# A minibinder against an SDR family oxidoreductase

The target was an NAD(P)-dependent oxidoreductase of the short-chain dehydrogenase/reductase (SDR) family from Actinomycetes, possibly just one domain of it. Its site comprised a β-strand and the helices and loops around it.

Target sequence: MLKAAIPVMVERGYGRIVNTASAAGMEGHALSSPYAAAKAGVIAMTKAVGKELAKTGVLVNAIAPALIGSGMLDQPWFDEATKKQLLDRIPMGRVGEPEEVAEMVFFLASPALSFSTGAVFDLSGGRATY

Starting minibinder, 89 residues: HLTVERERVAPGRRVERYRNDDGEVVRSRLFPPDGLVVEQDAAIPGSTTLAFGPMPEDEKLELIRIIIRAQAAGPAGSIEAVAAALRAR

The two are predicted to dock like this:
Amino acid sequence: MLKAAIPVMVERGYGRIVNTASAAGMEGHALSSPYAAAKAGVIAMTKAVGKELAKTGVLVNAIAPALIGSGMLDQPWFDEATKKQLLDRIPMGRVGEPEEVAEMVFFLASPALSFSTGAVFDLSGGRATY
Amino acid sequence: HLTVERERVAPGRRVERYRNDDGEVVRSRLFPPDGLVVEQDAAIPGSTTLAFGPMPEDEKLELIRIIIRAQAAGPAGSIEAVAAALRAR
């Protein structure tokens, strides 16, 4: 995946890799099986590469977002009953915002990250089960 | 067997596109300023890998916000959309 960047990071003894998985890859979603399988593959790769690089100073983690705001739920053509069904599945009662995803990525990219590698960080507002 | 095409998209920024034997792009990499590589795989919709070396923390956060906002905009989360968003700065 990142064959050109990983050797440089390993030689430097420092790197932060953040992969984008999905809540679908953690729990599987009906009618999305090829997507769920692909994102489960990202999760498996994150775990494998995290172990392989554990002694190098390169940390490898993934985020697993669920519903993140894009403005679609607020469009006048979007069905209110469907919106309610989607939000009812989220224990925090709202979709996440791009800025909230960015803050998690920023921490995972930070030198302050020290003891997490091969990990998957859920951004589902409590929806995802794993 | 993959072939690689390289395109300079701005000063200090380039895109690499990896094509299969049928001419389809199956992987893209964007090289913004030092300390970050963005990679996407066409077989995994919305998949993005960010690889960070040492870089100033305020610059890192700004780049992350740009990238994540581009990804949140649906199909505009492609490597081209990320590159365009970074170029507009």
């Amino acid at each position: 995946m990142l064959k050109a960047a990983i050797p440089v990071m390993v030689e430097r003894g420092y790197g932060r890799i953040v992969n984008t998985a999905s809540a679908a890859g953690m729990e599987g979603h009906a009618l999305s099986s090829p997507y769920a399988a692909a994102k489960a593959g990202v999760i498996a790769m994150t775990k494998a590469v995290g172990k392989e690089l554990a002694k190098t100073g390169v940390l490898v983690n993934a985020i697993a977002p669920a519903l993140i705001g894009s403005g679609m739920l607020d469009q006048p053509w979007f069905d209110e009953a469907t919106k309610k069904q989607l939000l009812d599945r989220i224990p925090m009662g709202r979709v996440g915002e791009p800025e909230e995803v960015a803050e998690m990525v920023f921490f995972l990219a930070s030198p302050a990250l020290s003891f997490s590698t091969g990990a998957v960080f859920d951004l589902s507002g409590g929806r995802a089960t794993y | 067997h993959l072939t690689v095409e390289r395109e300079r998209v701005a000063p200090g920024r380039r895109v690499e596109r990896y094509r299969n034997d049928d001419g389809e792009v199956v992987r893209s990499r964007l090289f913004p300023p030092d300390g970050l590589v963005v990679e996407q795989d066409a077989a995994i919709p919305g998949s993005t890998t960010l690889a960070f070396g040492p870089m100033p923390e305020d610059e890192k956060l700004e780049l992350i916000r740009i990238i994540i906002r581009a990804q949140a905009a649906g199909p505009a989360g492609s490597i081209e959309a990320v590159a365009a968003a970074l170029r507009a700065r």

In the starting model, the binder's fifth strand paired with target Arg16 to Thr20. The binder's first helix lay along target Pro98 to Ala109, and a binder loop reached toward target Lys39. The structures were modelled rather than measured, and every effect on binding was a computed judgment of how favorable the predicted interface looked. All edits were to the binder, and each trial began from the running best, initially the starting design.

## The paired strand and the helix beside it

Trial 1 changed Ala51 to Met, Pro54 to Asn, Ile64 to Ala and Ala72 to Glu. On the target, Ala51 had touched Leu2; Pro54, Arg12 and Tyr14; Ile64, Ala102, Val105 and Phe106; and Ala72, Pro98. The variant ranked far lower. Met51 reached target Ala5, Met9 and Ile17, but Asn54 had no lasting partner and Ala64 lost target Phe106. Thinner hydrophobic packing may have outweighed the gains, though no edit was isolated.

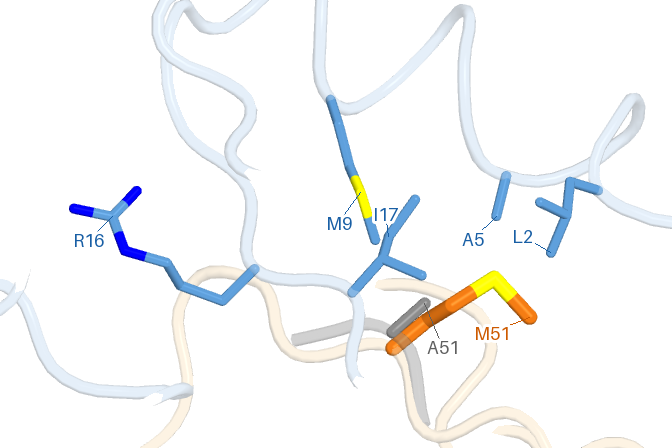
Ala51 to Met near target Leu2, Ala5, Met9 and Ile17, with the old side chain gray, the new one orange and target residues blue. Here and below, any dashes link polar atoms that lie close in one sampled model; the text follows the consensus of the predictions, so the two can differ.

Trial 2 combined Gly46 to Asn, Leu50 to Phe, Phe52 to Gln and Ile67 to Leu. The first three had made backbone hydrogen bonds to target Lys39, Val18 and Arg16, respectively, and Phe52 had also rested against target Arg16 and Ala109. Ile67 had no regular partner. This design ranked far lower and could not be placed reliably on the target. Altering two side chains on one face of the pairing strand may have spoiled its fit.

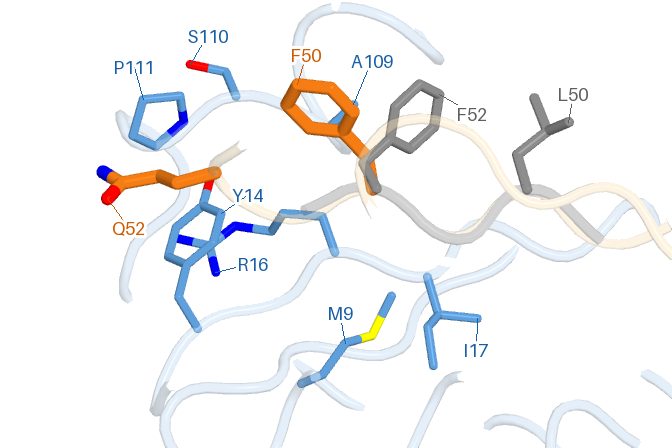
Phe52 to Gln and Leu50 to Phe, overlaid on the earlier design's pose, with target Met9, Arg16, Ile17 and Ala109.

In trial 3, the edits were Glu39 to Lys, Pro45 to Trp, Lys60 to Asp and Arg69 to Tyr. Their target partners had been Leu2 for Glu39, Tyr35 and Lys39 for Pro45, Phe106 and Ala109 for Lys60, and Glu99 for Arg69. The result ranked far lower, with no dependable binding geometry. Two charge reversals and the removal of a salt-bridging arginine were plausible causes.

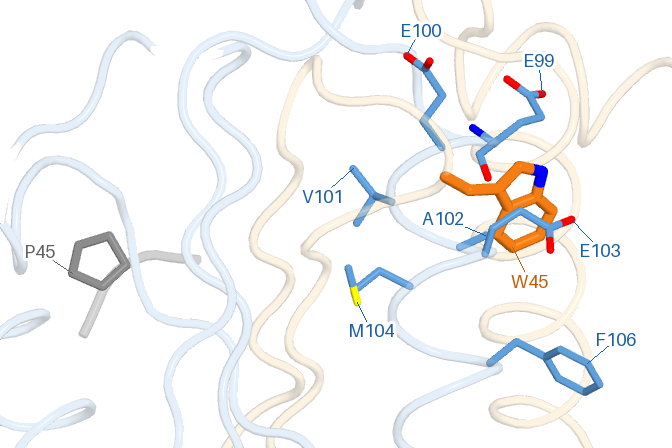
Pro45 to Trp, overlaid on the earlier design's pose, with target Glu99 to Met104 and Phe106.

Trial 4 changed Arg29 to Ala, Asp41 to Asn, Thr49 to Val and Glu57 to Lys. Arg29 had grazed the target's first residues, while Asp41 had no stable contact. Thr49 had touched target Leu2 and hydrogen-bonded to target Asn19, and Glu57 had met target Phe106 and Pro111. The design ranked far lower. Val49 kept target Leu2 but, lacking a hydroxyl, lost the hydrogen bond, and Lys57 kept only target Phe106. Either loss could have contributed.

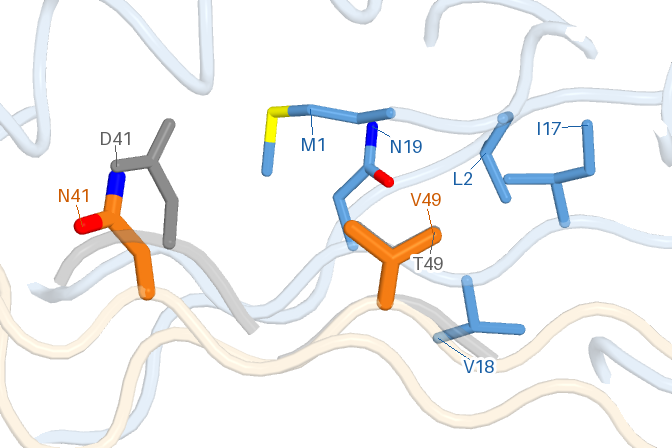
Thr49 to Val and Asp41 to Asn near target Met1, Leu2 and Asn19.

## The loop and the flanks of the site

Trial 5 made four edits: Ile44 to Met, Pro54 to Thr, Glu57 to Arg and Ile68 to Glu. Ile44 had lain against target Ala38, Lys39 and Val42, and Ile68 against target Pro98, Val101 and Ala102. Pro54 had met target Arg12 and Tyr14, and Glu57 target Phe106 and Pro111. The variant ranked lower. Met44 and Thr54 only skimmed the surface, and Glu68 lost target Pro98. A carboxylate probably suited that nonpolar patch poorly, since burying a charge means stripping away its water.

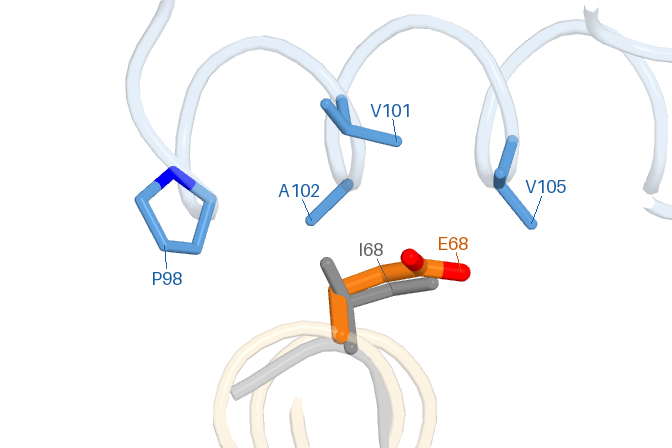
Ile68 to Glu beside target Pro98, Val101, Ala102 and Val105.

Trial 6 changed Val37 to Ile, Pro45 to Arg, Thr49 to Glu and Ala72 to Ile. On the target, Val37 had brushed Leu2 and Ala5, Pro45 had met Tyr35 and Lys39, Thr49 had engaged Leu2 and Asn19, and Ala72 had touched Pro98. The combination ranked far lower. Glu49 lay against target Met1 and Leu2 without bonding to Asn19, and Arg45 made only faint contact. As in trial 4, a small hydroxyl-bearing residue may have suited binder position 49 better.

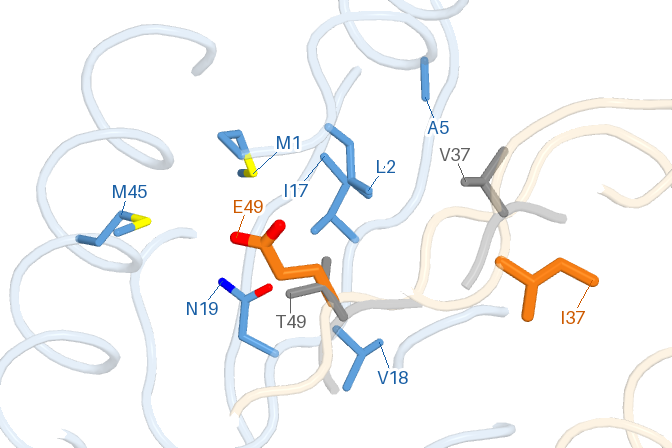
Thr49 to Glu and Val37 to Ile with target Met1, Leu2, Ala5 and Asn19.

Trial 7 brought together Arg29 to Pro, Glu39 to Ala and Arg69 to Tyr. Arg29 had skimmed the start of the target chain, Glu39 had touched target Leu2, and Arg69 had formed a salt bridge with target Glu99. It ranked far lower. Tyr69 hydrogen-bonded to that glutamate and binder Arg65 took up the salt bridge, but Phe52 no longer leaned on target Arg16. Proline, which lacks a backbone NH, may also have disturbed the binder's third strand.

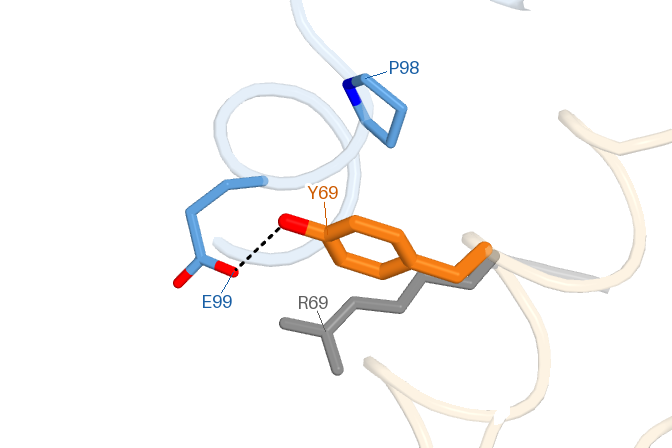
Arg69 to Tyr beside target Pro98 and Glu99.

Trial 8 paired Glu39 to Asp with Phe52 to Tyr. Glu39 had reached target Leu2, while Phe52 had bonded to the backbone of target Arg16 and nestled against it and target Ala109. These conservative edits ranked far lower. Asp39 lost its contact, and Tyr52 lost the backbone bond, merely grazing target Met9 and Tyr14. The shorter acid may have lacked reach, or the added hydroxyl may not have fitted where the ring had sat.

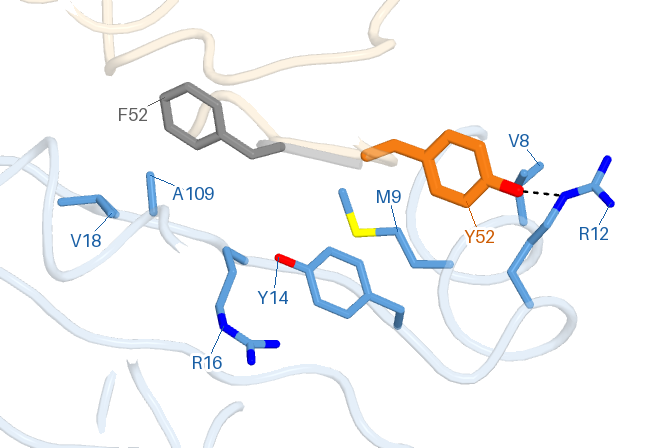
Phe52 to Tyr among target Met9, Tyr14, Arg16 and Ala109.

## Around target Thr20 and behind the interface

Trial 9 changed Ala10 to Arg, Thr48 to Val and Gly74 to Gln. Only Thr48 had held the target, through backbone hydrogen bonds to Thr20. The variant ranked about level and was not kept. Val48 preserved those bonds, as expected for interactions made by its main chain. Binder Ser47 gained a bond to the backbone of target Thr20 while Pro45 lost its contacts, perhaps an even exchange.

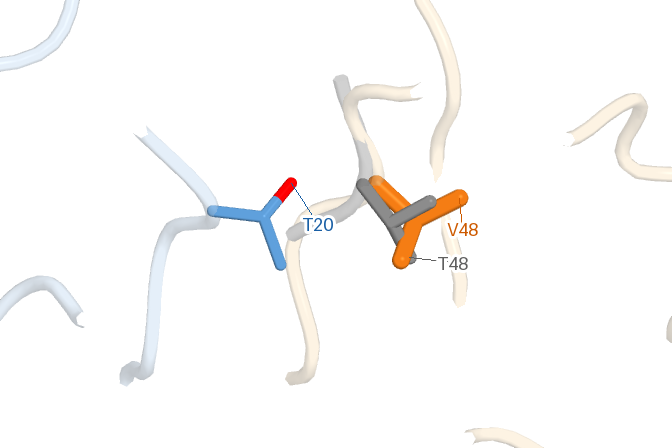
Thr48 to Val beside target Thr20.

Trial 10 repeated Thr48 to Val and Gly74 to Gln, now with Gln71 to His and Ser78 to Thr. Again only Thr48 had a consistent partner, target Thr20. The design ranked higher, and all four edits entered the running best. Val48 now rested against target Thr20 and His71 lightly touched it. Binder Ser47 bonded to target Thr20 and Lys39, and Ile68 gained target Val105. Better enclosure of the threonine may have helped, though trial 9 suggested that the valine was not enough by itself.

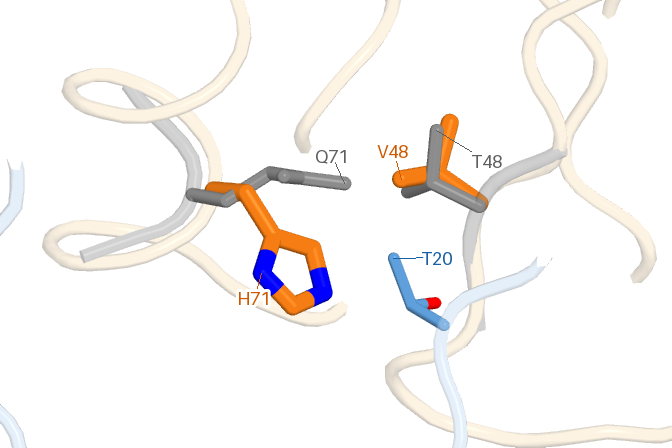
Thr48 to Val and Gln71 to His around target Thr20.

In trial 11, Arg13 to Gln, Asp34 to Ser and Glu62 to Asp altered residues with no lasting target contact. The variant ranked higher and became the running best. The new residues also stayed clear of the target. Elsewhere, Thr49 gained target Met1 and Ser47 lost its bond to target Lys39. These contacts did not explain the improvement.

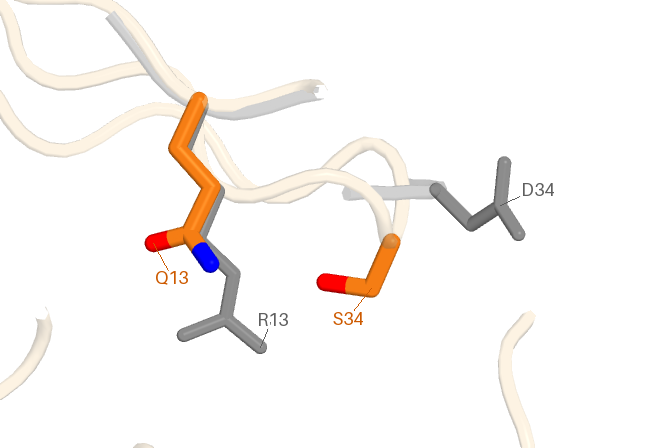
Arg13 to Gln and Asp34 to Ser, with no target residue near enough to draw.

## Along the binder's sheet

Trial 12 changed Ile44 to Val, Phe52 to Leu and Glu57 to Pro. Ile44 had touched target Ala38 and Val42, Phe52 target Arg16 and Ala109, and Glu57 target Phe106. The result ranked far lower. Leu52 kept the backbone bond and target Ala109 but stopped lying against target Arg16, and the other two positions also lost contact. Leucine probably could not supply the broad, flat surface that a ring offers an arginine.

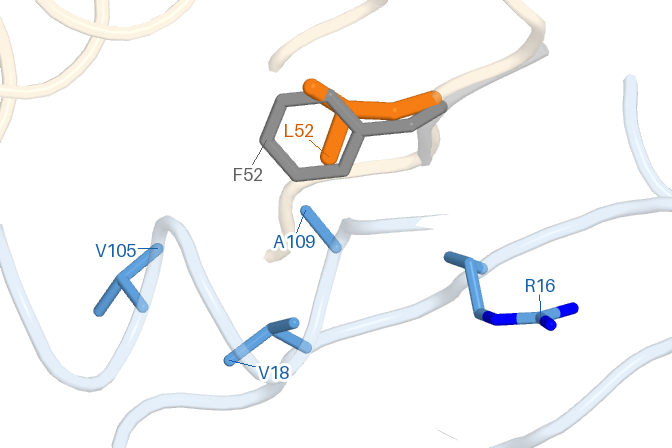
Phe52 to Leu with target Arg16, Val18, Val105 and Ala109.

Trial 13 introduced Ser47 to Trp, Leu50 to Tyr and Lys60 to Leu. Ser47 had hydrogen-bonded to target Thr20, and Leu50 had paired with target Val18. Lys60 had touched target Phe106 and Ala109, bonding to the latter's backbone. The design ranked lower. Trp47 spread over target Met1, Val42 and Met45 and bonded to target Asn19, Tyr50 stayed paired, and Leu60 added target Ser110. The extra contact apparently did not repay the lost serine and lysine hydrogen bonds.

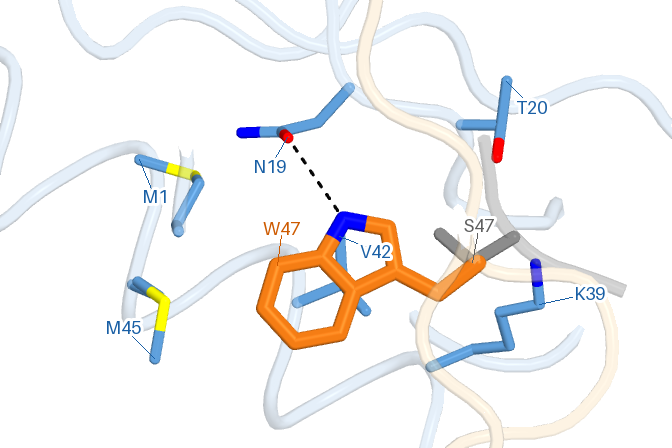
Ser47 to Trp among target Met1, Asn19, Thr20, Val42 and Met45.

Trial 14 combined Ala51 to Thr with Phe52 to Leu. Ala51 had sat against target Leu2 and Met9, and Phe52 against target Arg16 and Ala109. This pair ranked far lower. Thr51 retained only target Met9, and Leu52 again kept its backbone bond while giving up the packing with target Arg16. The repeated pattern strengthened the case for the ring, although the threonine could have shared the blame.

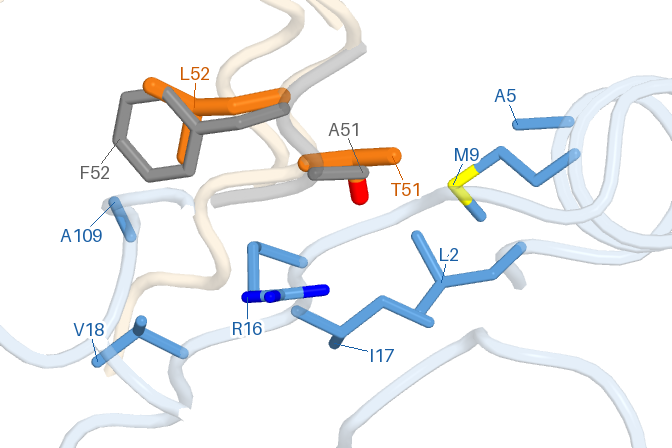
Phe52 to Leu and Ala51 to Thr near target Leu2, Met9, Arg16 and Ala109.

Trial 15 changed Val37 to Leu, Leu50 to Ser and Ala51 to Pro. Val37 had grazed target Leu2, Leu50 had paired with target Val18, and Ala51 had met target Leu2 and Met9. The variant ranked far lower, and its placement was uncertain. Proline likely distorted the pairing strand, while serine removed hydrophobic bulk beside it.

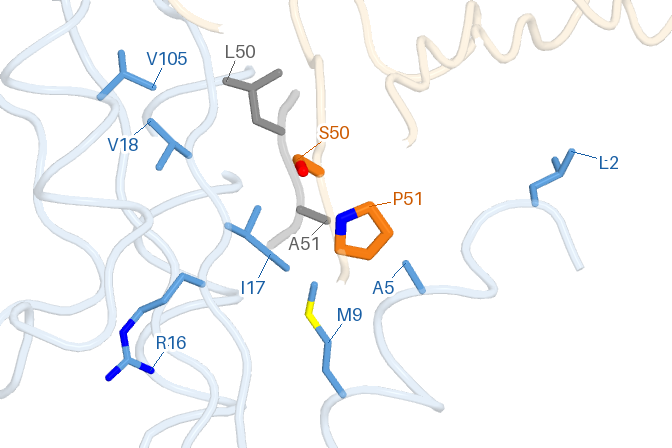
Ala51 to Pro and Leu50 to Ser, overlaid on the earlier design's pose, with target Leu2, Met9, Ile17 and Val18.

Trial 16 made two edits in the third strand, Ser28 to Ala and Pro32 to Ile, where neither residue had a regular target partner. It ranked higher, and both edits were carried forward. The new side chains stayed off the target, but His71 settled against target Thr20 and Ser47 regained its bond to target Lys39. Isoleucine favors strands far more than proline does, so a steadier sheet was one possible reason.

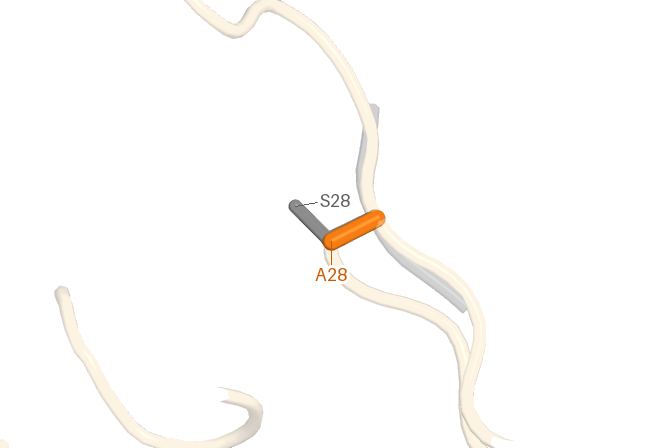
Ser28 to Ala, with no target residue close enough to show.

## Around target Arg16 and Phe106

Trial 17 changed Glu39 to Pro, Thr49 to Ser, Phe52 to Leu and Glu57 to Asp. Glu39 had touched target Met1 and Leu2, bonding to the latter's backbone. Thr49 had engaged target Leu2 and Asn19, Phe52 target Arg16 and Ala109, and Glu57 target Phe106. The design ranked far lower. Ser49 and Asp57 kept their partners, whereas Pro39 only brushed target Met1 and Leu52 retained just its backbone bond. Those last two edits seemed the likelier causes.

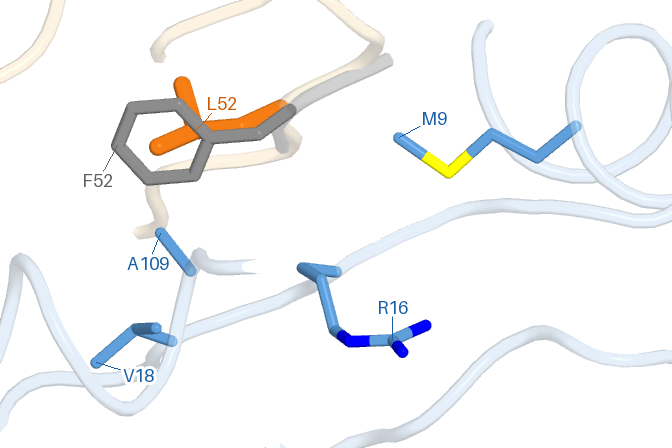
Phe52 to Leu beside target Met9, Arg16, Val18 and Ala109.

Trial 18 paired Leu61 to Arg with Arg65 to Lys. Leu61 had leaned on target Phe106, and Arg65 had formed a salt bridge with target Glu103. The ranking was essentially unchanged, and the running best stood. Arg61 kept the phenylalanine contact and took over the salt bridge, while Lys65 only grazed target Ala102. Arginine's long stem and charged tip apparently covered both roles.

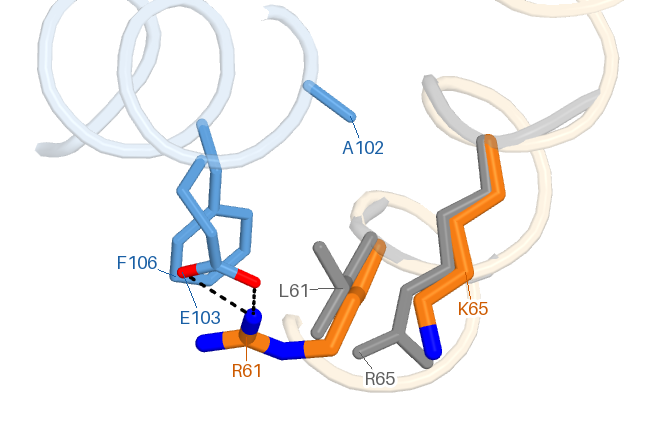
Leu61 to Arg and Arg65 to Lys with target Ala102, Glu103 and Phe106.

Trial 19 changed Ile44 to Met, Phe52 to Gln and Ile64 to Phe. Ile44 had touched target Val42, Phe52 target Arg16 and Ala109, and Ile64 target Ala102, Val105 and Phe106. The variant ranked lower. Met44 added target Met45, Gln52 stayed paired with target Arg16 without resting against it, and Phe64 traded target Ala102 for Ala109. Binder Met55 gained target Phe106 as Glu57 and Lys60 lost it. This rearrangement may have only partly replaced the original packing.

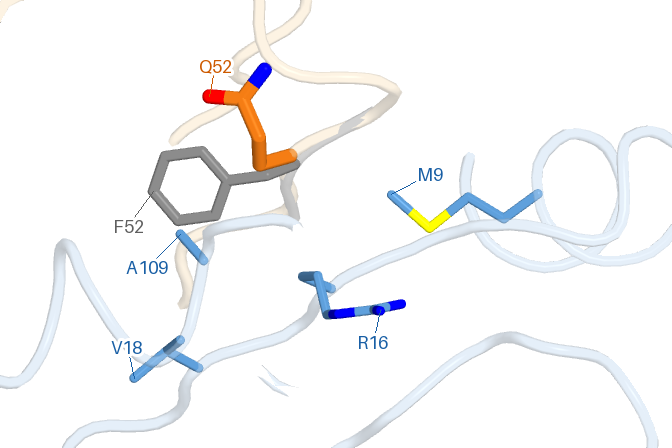
Phe52 to Gln near target Met9, Arg16, Val18 and Ala109.

## The whole interface

The overall best design came from trial 16. It ranked far higher than the start, with a confidently predicted interface. It carried Arg13 to Gln, Ser28 to Ala, Pro32 to Ile, Asp34 to Ser, Thr48 to Val, Glu62 to Asp, Gln71 to His, Gly74 to Gln and Ser78 to Thr.

Final sequence: HLTVERERVAPGQRVERYRNDDGEVVRARLFIPSGLVVEQDAAIPGSVTLAFGPMPEDEKLDLIRIIIRAHAAQPAGTIEAVAAALRAR

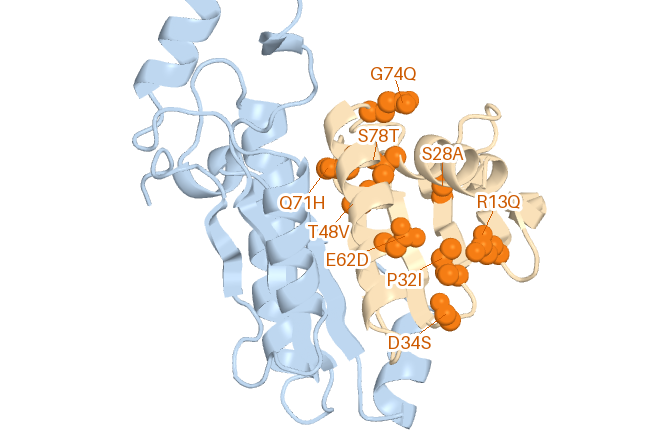
The final complex, with the target pale blue, the binder pale orange and side chains that differ from the start as orange spheres.

The predictions favored a binder strand whose positions 48, 50 and 52 paired with target Thr20, Val18 and Arg16. Edits always came in groups, so individual preferences remained inferences. The most consistent was phenylalanine at binder position 52, since every variant replacing it ranked lower. The favored binder also had alanine at 51, a small hydroxyl side chain at 49 for target Asn19, glutamate at 39 reaching target Leu2, and Ser47, Val48 and His71 gathered around target Thr20.

Along the target helix, the predictions favored aliphatic side chains at binder positions 64 and 68. Positive residues bordered them: Lys60 for the backbone of target Ala109, Arg69 for target Glu99, and arginine at either 65 or 61 for target Glu103. They disfavored variants that put proline into strands, charge at binder position 68, or hydrophobic bulk in place of hydrogen-bonding side chains. The predicted gains came with this core preserved and the edits at its rim or away from the target.